# An antibody Fv against a DUF433 domain-containing protein

Target, a DUF433 domain-containing protein from Myxococcia: MSGLPPVRVMHPHIELKAEDGAPFVRGTRIAVRRLYAWHKGGTSVETLLRRYPTLGPARLFDALAFAYDNLDLVEADLARERSLLAETDPDRPPAPMKQAKLPF

Starting heavy and light chains, each numbered sequentially: VH: QVQLVQSGAEVKKPGSSVKVSCKVSGGTFSSYYTNWVRQAPGQGLEWMGRIDPKDGETNYAQKFQGRVTITADESTSTAYMELSSLRSEDTAVYYCARSYEDHPLRIWGQGTMVTVSS VL: DIQMTQSPSSLSASVGDRVTITCQASQDIVIGLNWYQHKPGKAPNLLISDANRLQTGVPSRFSGSGSGTHFTFTISSLQPEDIATYYCQHNFIDEPVTFGQGTKLEIK

Predicted complex (target, then binder):
């Protein structure tokens, strides 16, 4: 399961899961790919802080900066998430989102 | 294709414990959380908790803290939910369902009826 | 915990009617809300994820909308097989999962 690109630039608030190299906010289960996907899809930082109330601005900004420093890693992690979701529902891609701001 | 197959119906006395199993076949076990949801007669769906089988980390609904224990056995691709100190109001159908992190509960087991009576 | 409040608790409608069910979250969940159908004797069935993403194999008469704290589930033309209880639900990593109390739908 080690298909993810290596980290280019490490950030102090980010850690990689040992089993697969996926980047997470240190000490949490909040994946950088999720924050990046929400933000790329147009969700404001203020809304993200409300969605993840224990995160705080320092860790949020560090996660987004990490994503842009390591786009190949974070985009690959997003693609892997889609593959795992397809294993759960293998027949069809999901229906198009009508009002969603998320890229997935 | 992925299936969640649960253990059979149980009849229990008040004060005892029940342990329900949930075996995953046809897919990857360790990449997904196993969630437990119950429905008592005439009631809505009630989430009880979940487990990440990779590190054994659990999250329980407040109502069940101290009574519920969720475990996983990667070697058998099986999750377990144990509910202790049973009361008659614990009579319900218990479902396992899997999720990838905060994604929806897409795949569900068939349900296990647990009846608590004296 | 995030509380999910559904309205109405029960609903009776005729075949062909437009049916609307609402769900309110106690805090902003952006689009992190799912809709399930639950028929007696069966496991719950996911219909809609992420507020409006229709699942594979679900008829197009089902739809969802909303973001933030207010969400709507719609059946555009009610069919006899749609008799069920419908639940909204959020599933966040750092929060306990919460279902709405359910909406029981019956055909007149």
């Amino acid at each position: 399961m080690s298909g993810l690109p290596p980290v280019r630039v490490m950030h102090p608030h980010i850690e990689l899961k040992a089993e697969d190299g996926a980047p997470f906010v240190r000490g949490t289960r909040i994946a950088v790919r999720r924050l990046y996907a929400w933000h790329k899809g147009g969700t404001s930082v203020e809304t993200l802080l409300r969605r993840y109330p224990t995160l705080g601005p320092a860790r949020l900004f560090d996660a987004l900066a990490f994503a842009y420093d390591n786009l190949d890693l974070v985009e690959a992690d997003l693609a892997r998430e889609r593959s795992l979701l397809a294993e759960t529902d293998p027949d069809r891609p999901p229906a198009p989102m009508k009002q969603a701001k998320l890229p997935f | 294709q992925v299936q969640l197959v649960q253990s059979g119906a149980e009849v229990k006395k008040p004060g005892s414990s029940v342990k329900v199993s949930c075996k995953v076949s046809g897919g990857t076990f360790s990449s997904y959380y196993t969630n437990w949801v119950r429905q008592a007669p005439g009631q809505g769906l009630e989430w009880m908790g979940r487990i990440d089988p990779k590190d054994g980390e659990t999250n329980y609904a407040q109502k069940f803290q101290g009574r519920v224990t969720i475990t996983a056995d990667e070697s058998t691709s099986t999750a377990y939910m144990e509910l202790s100190s049973l009361r008659s109001e614990d009579t319900a159908v218990y479902y396992c369902a899997r999720s990838y992190e905060d994604h929806p509960l897409r795949i569900w087991g068939q349900g296990t009826m647990v009846t608590v009576s004296s | 915990d995030i509380q999910m409040t559904q309205s109405p608790s029960s609903l009776s409608a005729s075949v062909g009617d437009r049916v609307t069910i609402t769900c309110q979250a106690s805090q902003d969940i952006v689009i992190g809300l799912n809709w399930y159908q639950h028929k007696p004797g069966k496991a719950p069935n996911l219909l809609i994820s992420d507020a409006n993403r229709l699942q594979t194999g679900v008829p197009s008469r089902f739809s969802g909308s909303g973001s933030g704290t207010h969400f709507t589930f719609t059946i555009s033309s009610l069919q006899p097989e749609d008799i069920a209880t419908y639940y909204c639900q959020h599933n966040f990593i750092d929060e306990p999962v919460t279902f709405g109390q359910g909406t029981k739908l019956e055909i007149k």

Every structure here was computed, and the effect of each swap was inferred from a model's assessment of the interface rather than measured.

## The light chain at target R50 and R51

Step 1 made the swap light D28→Y, and predicted affinity was lower than for the starting design, which served as the reference (the best design so far). Light D28, in CDR-L1, had formed a salt bridge with target R50. Tyrosine has no negative charge to pair with arginine, which may explain the loss, although the model could not place this variant with confidence. The swap was dropped.

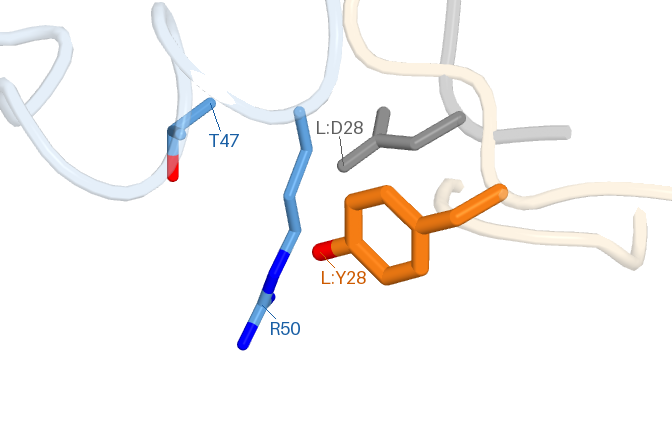
Light D28→Y near target T47 and R50, with the old side chain in gray, the new one in orange and target residues in blue. Here and below, any dashes link polar atoms that lie close in one sampled model; the discussion ignores those that don't recur across predictions.

Step 2 combined light D28→S with light F92→Y, and the pair was computed to be strongly unfavorable. Serine could not reproduce the salt bridge to target R50, while tyrosine added a hydroxyl to the CDR-L3 ring that had rested against target R51. No reliable pose emerged, and the blame could not be divided between the swaps. Neither was kept.

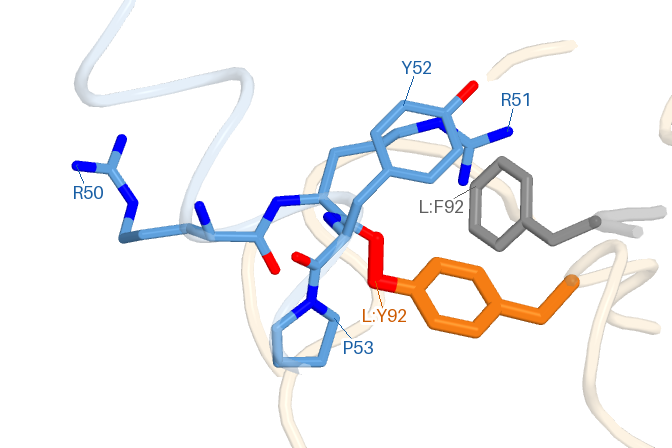
Light F92→Y with target R50, R51, Y52 and P53.

## Light CDR-L2, heavy CDR-H2 and the CDR3 loops

In step 3, light T56→L left predicted affinity about the same. The CDR-L2 threonine had only grazed target D89, D91 and R92. The pose shifted, and leucine merely brushed target D91, so its larger hydrophobic side chain apparently found little to bury itself against. The reference stood.

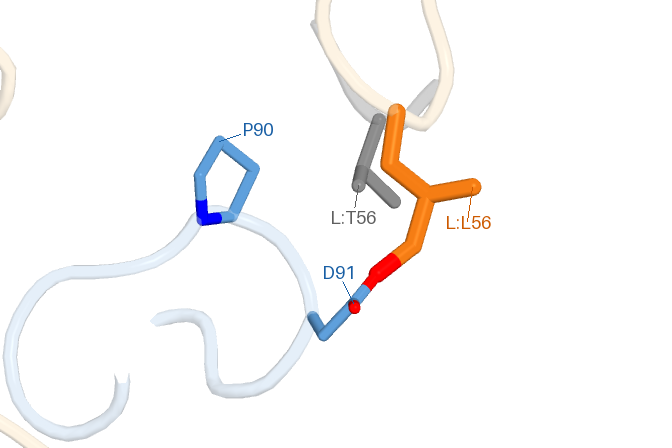
Light T56→L near target P90 and D91, with the old binder laid onto the new pose.

Step 4 paired heavy D55→E with heavy H103→N and came out level in the prediction. In CDR-H2, heavy D55 had made a salt bridge with target R29, whereas the longer glutamate sat near the like charge of target E19. In CDR-H3, asparagine preserved the histidine's hydrogen bond to target E81 and its packing on target L85, but no longer packed against E81. Light T56 also gained contact with target P93. These changes may have been minor or may have offset one another, and the pair was set aside.

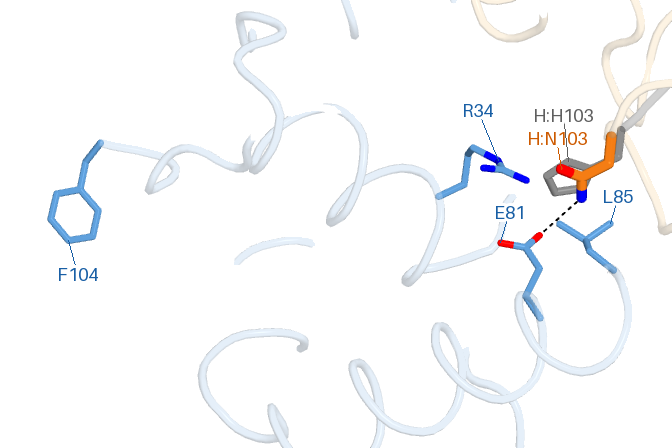
Heavy H103→N among target R34, E81, L85 and F104.

Light D94→W, in step 5, was computed to be roughly neutral. The CDR-L3 aspartate had lain at the fringe of target R29 and I30, and tryptophan packed against I30. Elsewhere, heavy R98 gained a salt bridge to target E87 and light I93 met target Y52. The contacts did not explain why these additions brought no benefit, and the reference was unchanged.

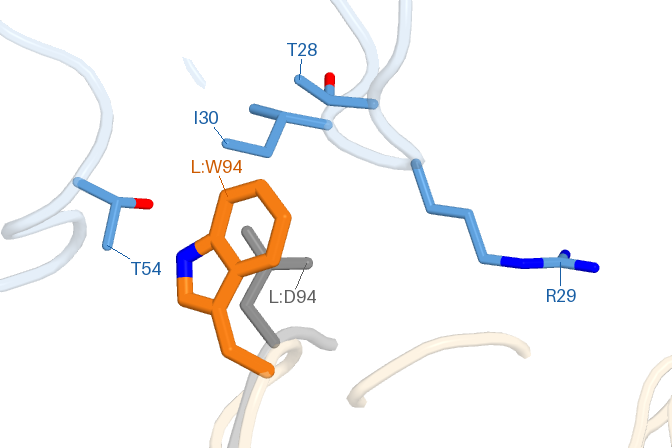
Light D94→W beside target T28, R29, I30 and T54.

## The light-chain loops around target W38, R51 and F104

Step 6 introduced light V30→R, which came out far behind in the prediction. This CDR-L1 valine had nestled against target W38, T47 and R51. Arginine is much longer and would bring a positive charge to an already basic patch, so crowding and repulsion were both plausible causes. With no dependable pose, they could not be told apart. Valine stayed.

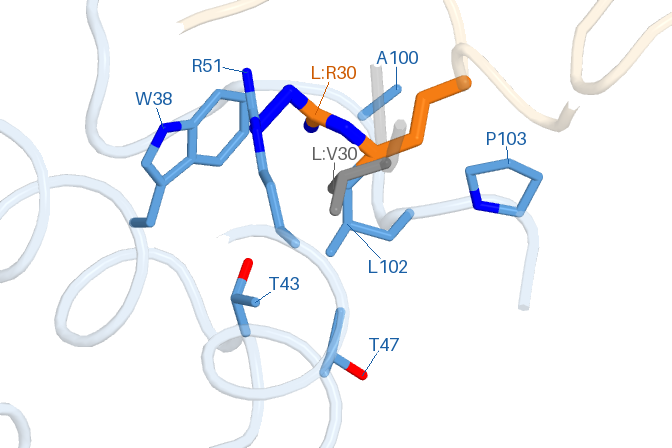
Light V30→R with target W38, T43, T47, R51, A100, L102 and P103.

For light F92→E, in step 7, the predicted effect was strongly negative. Phenylalanine had packed against target R51, and glutamate, despite its complementary charge, gave no trustworthy pose. An arginine offers a flat guanidinium group and a hydrocarbon stem as well as a charge, and this position seemed to need a nonpolar ring against them. That reading also fitted step 2, where a more polar ring was part of an unfavorable pair. The swap was discarded.

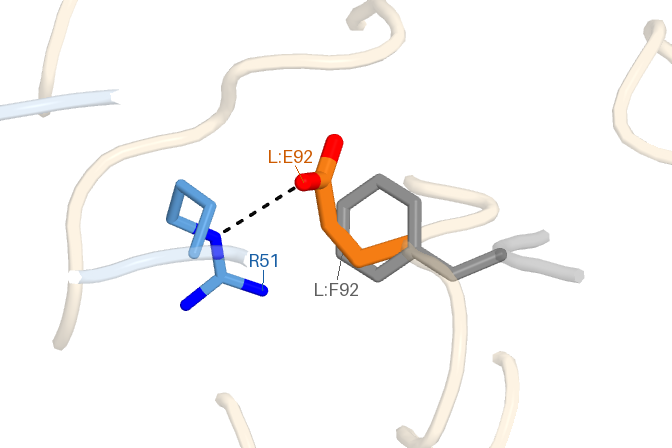
Light F92→E next to target R51.

Step 8 tested light D28→A, which was inferior to the reference by the score. Alanine could not form the salt bridge to target R50, and the pose was again uncertain. Since a small replacement had now fallen behind just as the bulky tyrosine had, the missing carboxylate was a likelier explanation than size. Aspartate was retained.

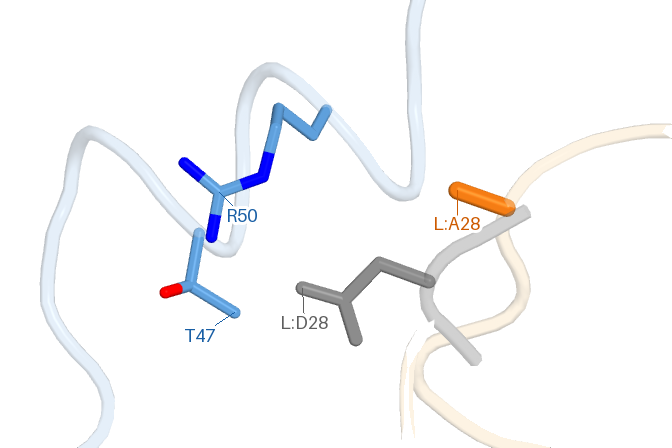
Light D28→A near target T47 and R50.

In step 9, light R53→K made no appreciable difference to predicted affinity. The CDR-L2 arginine had leaned on target F104, at the end of the target chain, while lysine made no lasting contact. That packing therefore seemed to contribute little, and the reference remained as it was.

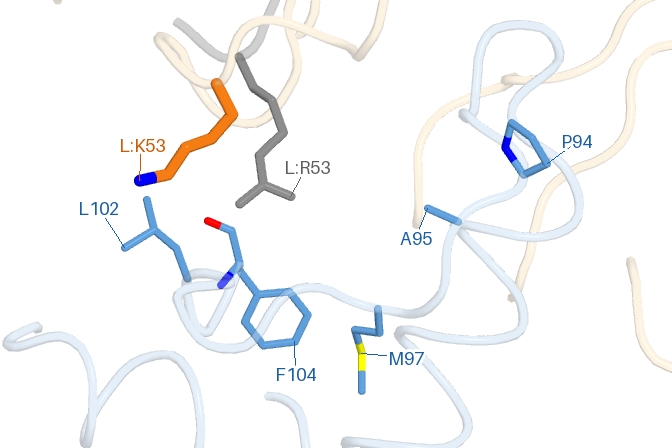
Light R53→K with target P94, A95, M97, L102 and F104.

## The heavy chain along the target helix from E81 to T88

Step 10 joined heavy Y32→F with light N52→S, and the result tied with the reference in the prediction. Heavy Y32, in CDR-H1, had packed on target L84 and hydrogen-bonded to the L84 backbone and to target E87. Phenylalanine gave up those bonds but packed on target L84 and T88, suggesting that the hydroxyl was dispensable. Light position 52 had no steady contact in either form, and heavy K54 lost its salt bridge to target E19. Neither swap was adopted.

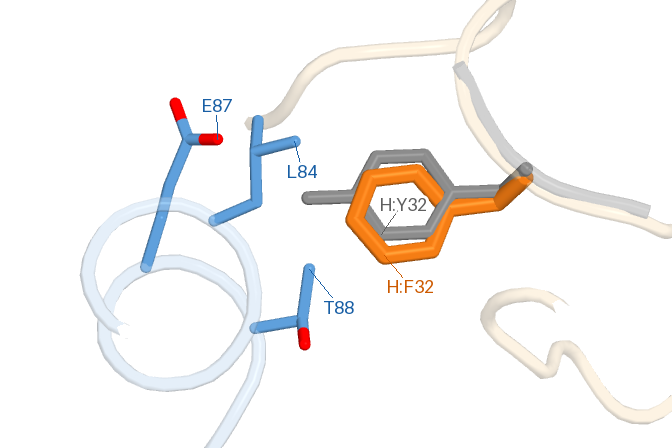
Heavy Y32→F against target L84, E87 and T88.

Heavy T28→R and light D28→S came together in step 11, and predicted affinity was lower. The CDR-H1 threonine had hydrogen-bonded to target E87. Arginine could in principle pair with that glutamate, but the model settled on no convincing pose. Because removing the light D28 carboxylate had been costly in every earlier case, the heavy swap could not be judged separately. Both were dropped.

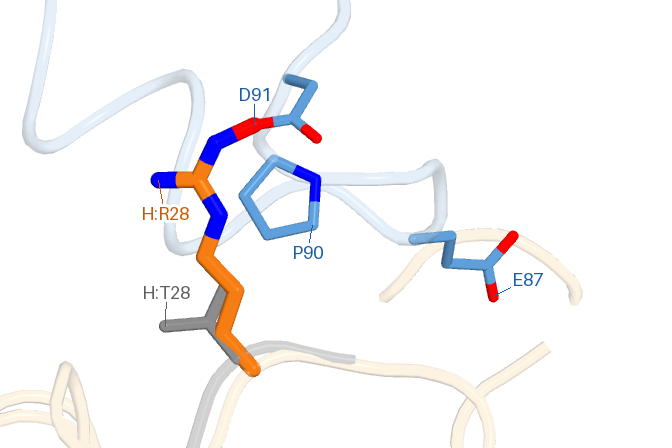
Heavy T28→R near target E87, P90 and D91.

Step 12 made the swap heavy Y100→L, and it came out ahead in the prediction. The CDR-H3 tyrosine had hydrogen-bonded to target R33 and packed on target E81 and L84. Leucine lost the hydrogen bond, kept that packing and reached target L85 as well. A branched aliphatic side chain probably fitted the helix's exposed leucines better than the ring had. The gain came despite the loss of the salt bridge between heavy K54 and target E19, and this design became the reference.

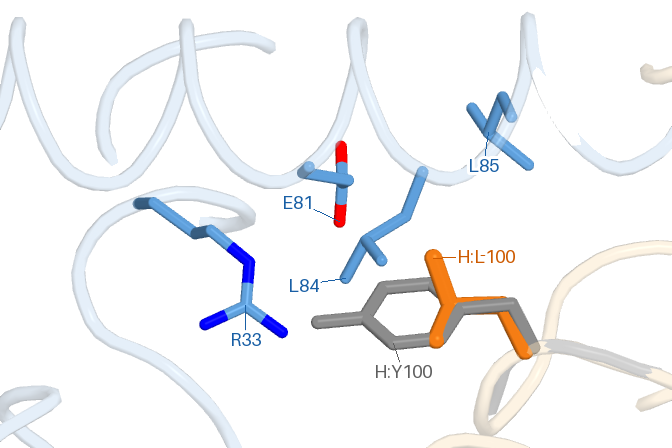
Heavy Y100→L with target R33, E81, L84 and L85.

Step 13 added heavy Y32→W and light I31→F, a pair computed to be favorable. In the new reference, heavy Y32 had hydrogen-bonded to target T88 and the backbone of target L84. Tryptophan instead spread across target L84, L85 and T88. In CDR-L1, light I31 had packed only on target W38, while phenylalanine also reached target T47 and R51.

Heavy T28 gained packing on target L84, heavy D102 lost its salt bridge to target R51, and light R53 was no longer close to the like charge of target R92. Broader packing by the larger rings was a reasonable explanation, but neither swap could be credited alone. Both were carried into the reference.

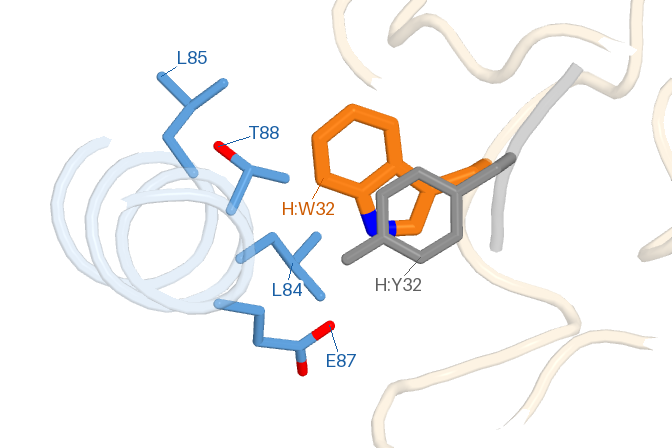
Heavy Y32→W against target L84, L85, E87 and T88.

## The heavy chain around target R29

With heavy Y33→W, in step 14, predicted affinity was essentially unchanged. This CDR-H1 position traded a hydrogen bond to target R29 for packing against the same residue. Other packing disappeared: heavy Q1 on target P90, heavy L100 on target E81 and heavy E101 on target F24. Either ring appeared acceptable here, and tyrosine stayed.

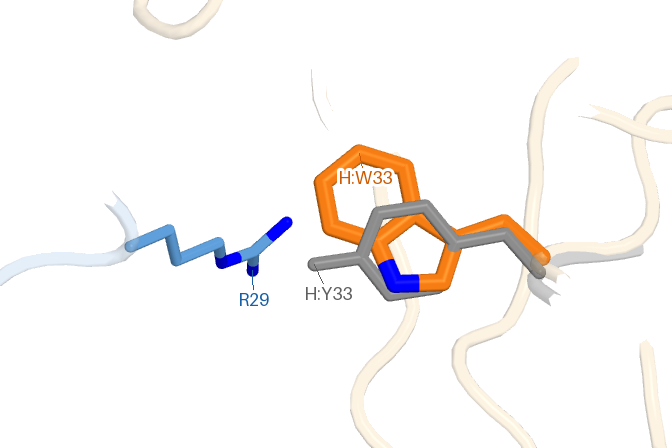
Heavy Y33→W beside target R29.

Step 15 shortened a CDR-H3 acid through heavy E101→D, and the predicted effect was negligible. Aspartate kept the salt bridge to target R33, exchanged packing on target F24 for packing on target R34, and lay near the like charge of target E81. Heavy D102 regained its salt bridge to target R51, and heavy H103 packed on target E81 while heavy L100 ceased to. The conserved charge may have mattered more than side-chain length. The swap was not kept.

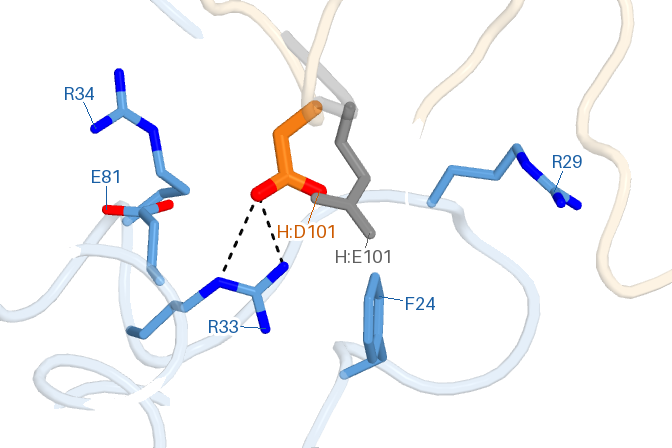
Heavy E101→D among target F24, R29, R33, R34 and E81.

Step 16 combined heavy K54→R with light G32→D, and the pair was superior to the reference by the score. In CDR-H2, lysine had packed on target E19 and D20, close to the positive target K17. Arginine kept the E19 packing and formed a salt bridge with D20, though it lay near the positive target R29. In CDR-L1, glycine had scarcely reached target R51, whereas aspartate both packed against it and paired with its charge.

Heavy E101 gained a salt bridge to target R29, and heavy D102 gained one to target R51 along with a backbone hydrogen bond to target R34. Packing was lost between heavy E57 and target R29, heavy L100 and target E81, and heavy E101 and target F24. Better charge pairing probably outweighed these losses, although the share of each swap was unknown. Both were carried forward.

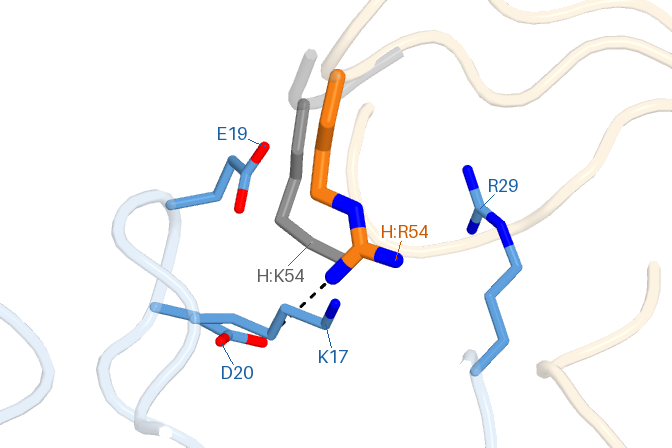
Heavy K54→R with target K17, E19, D20 and R29.

## The whole interface

The best design overall came from step 16 and carried heavy Y32→W, K54→R and Y100→L with light I31→F and G32→D. Its predicted affinity was far higher than that of the starting design, and its interface was modelled with confidence.

Final heavy and light chains: VH: QVQLVQSGAEVKKPGSSVKVSCKVSGGTFSSWYTNWVRQAPGQGLEWMGRIDPRDGETNYAQKFQGRVTITADESTSTAYMELSSLRSEDTAVYYCARSLEDHPLRIWGQGTMVTVSS VL: DIQMTQSPSSLSASVGDRVTITCQASQDIVFDLNWYQHKPGKAPNLLISDANRLQTGVPSRFSGSGSGTHFTFTISSLQPEDIATYYCQHNFIDEPVTFGQGTKLEIK

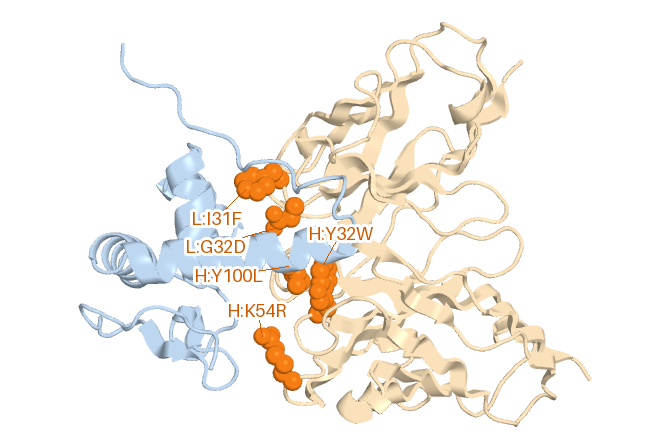
The whole final complex, with the target in pale blue, the binder in pale orange and the side chains that differ from the start as orange spheres.

Along target L84, L85 and T88, the predictions favored hydrophobic packing. Leucine at heavy 100 was the only gain traced to a single swap, and tryptophan at heavy 32 belonged to a favorable pair.

Around target W38, T47, R50 and R51, they favored nonpolar side chains and acids, each in its own place. Valine at light 30 and phenylalanine at light 92 supplied packing, and aspartate at light 28 paired with target R50. Phenylalanine at light 31 and aspartate at light 32 also fitted, though each was tested only alongside another swap.

Acidic heavy D52, D55, E57 and E101 surrounded target R29, heavy D102 linked target R34 and R51, and heavy R54 reached target D20. Modest changes among the heavy-chain acids were tolerated, and larger hydrophobic side chains at light 56 and 94 brought no predicted gain. The changes the predictions most clearly advised against were removing the acid at light 28, placing arginine at light 30 and replacing the ring at light 92 with glutamate.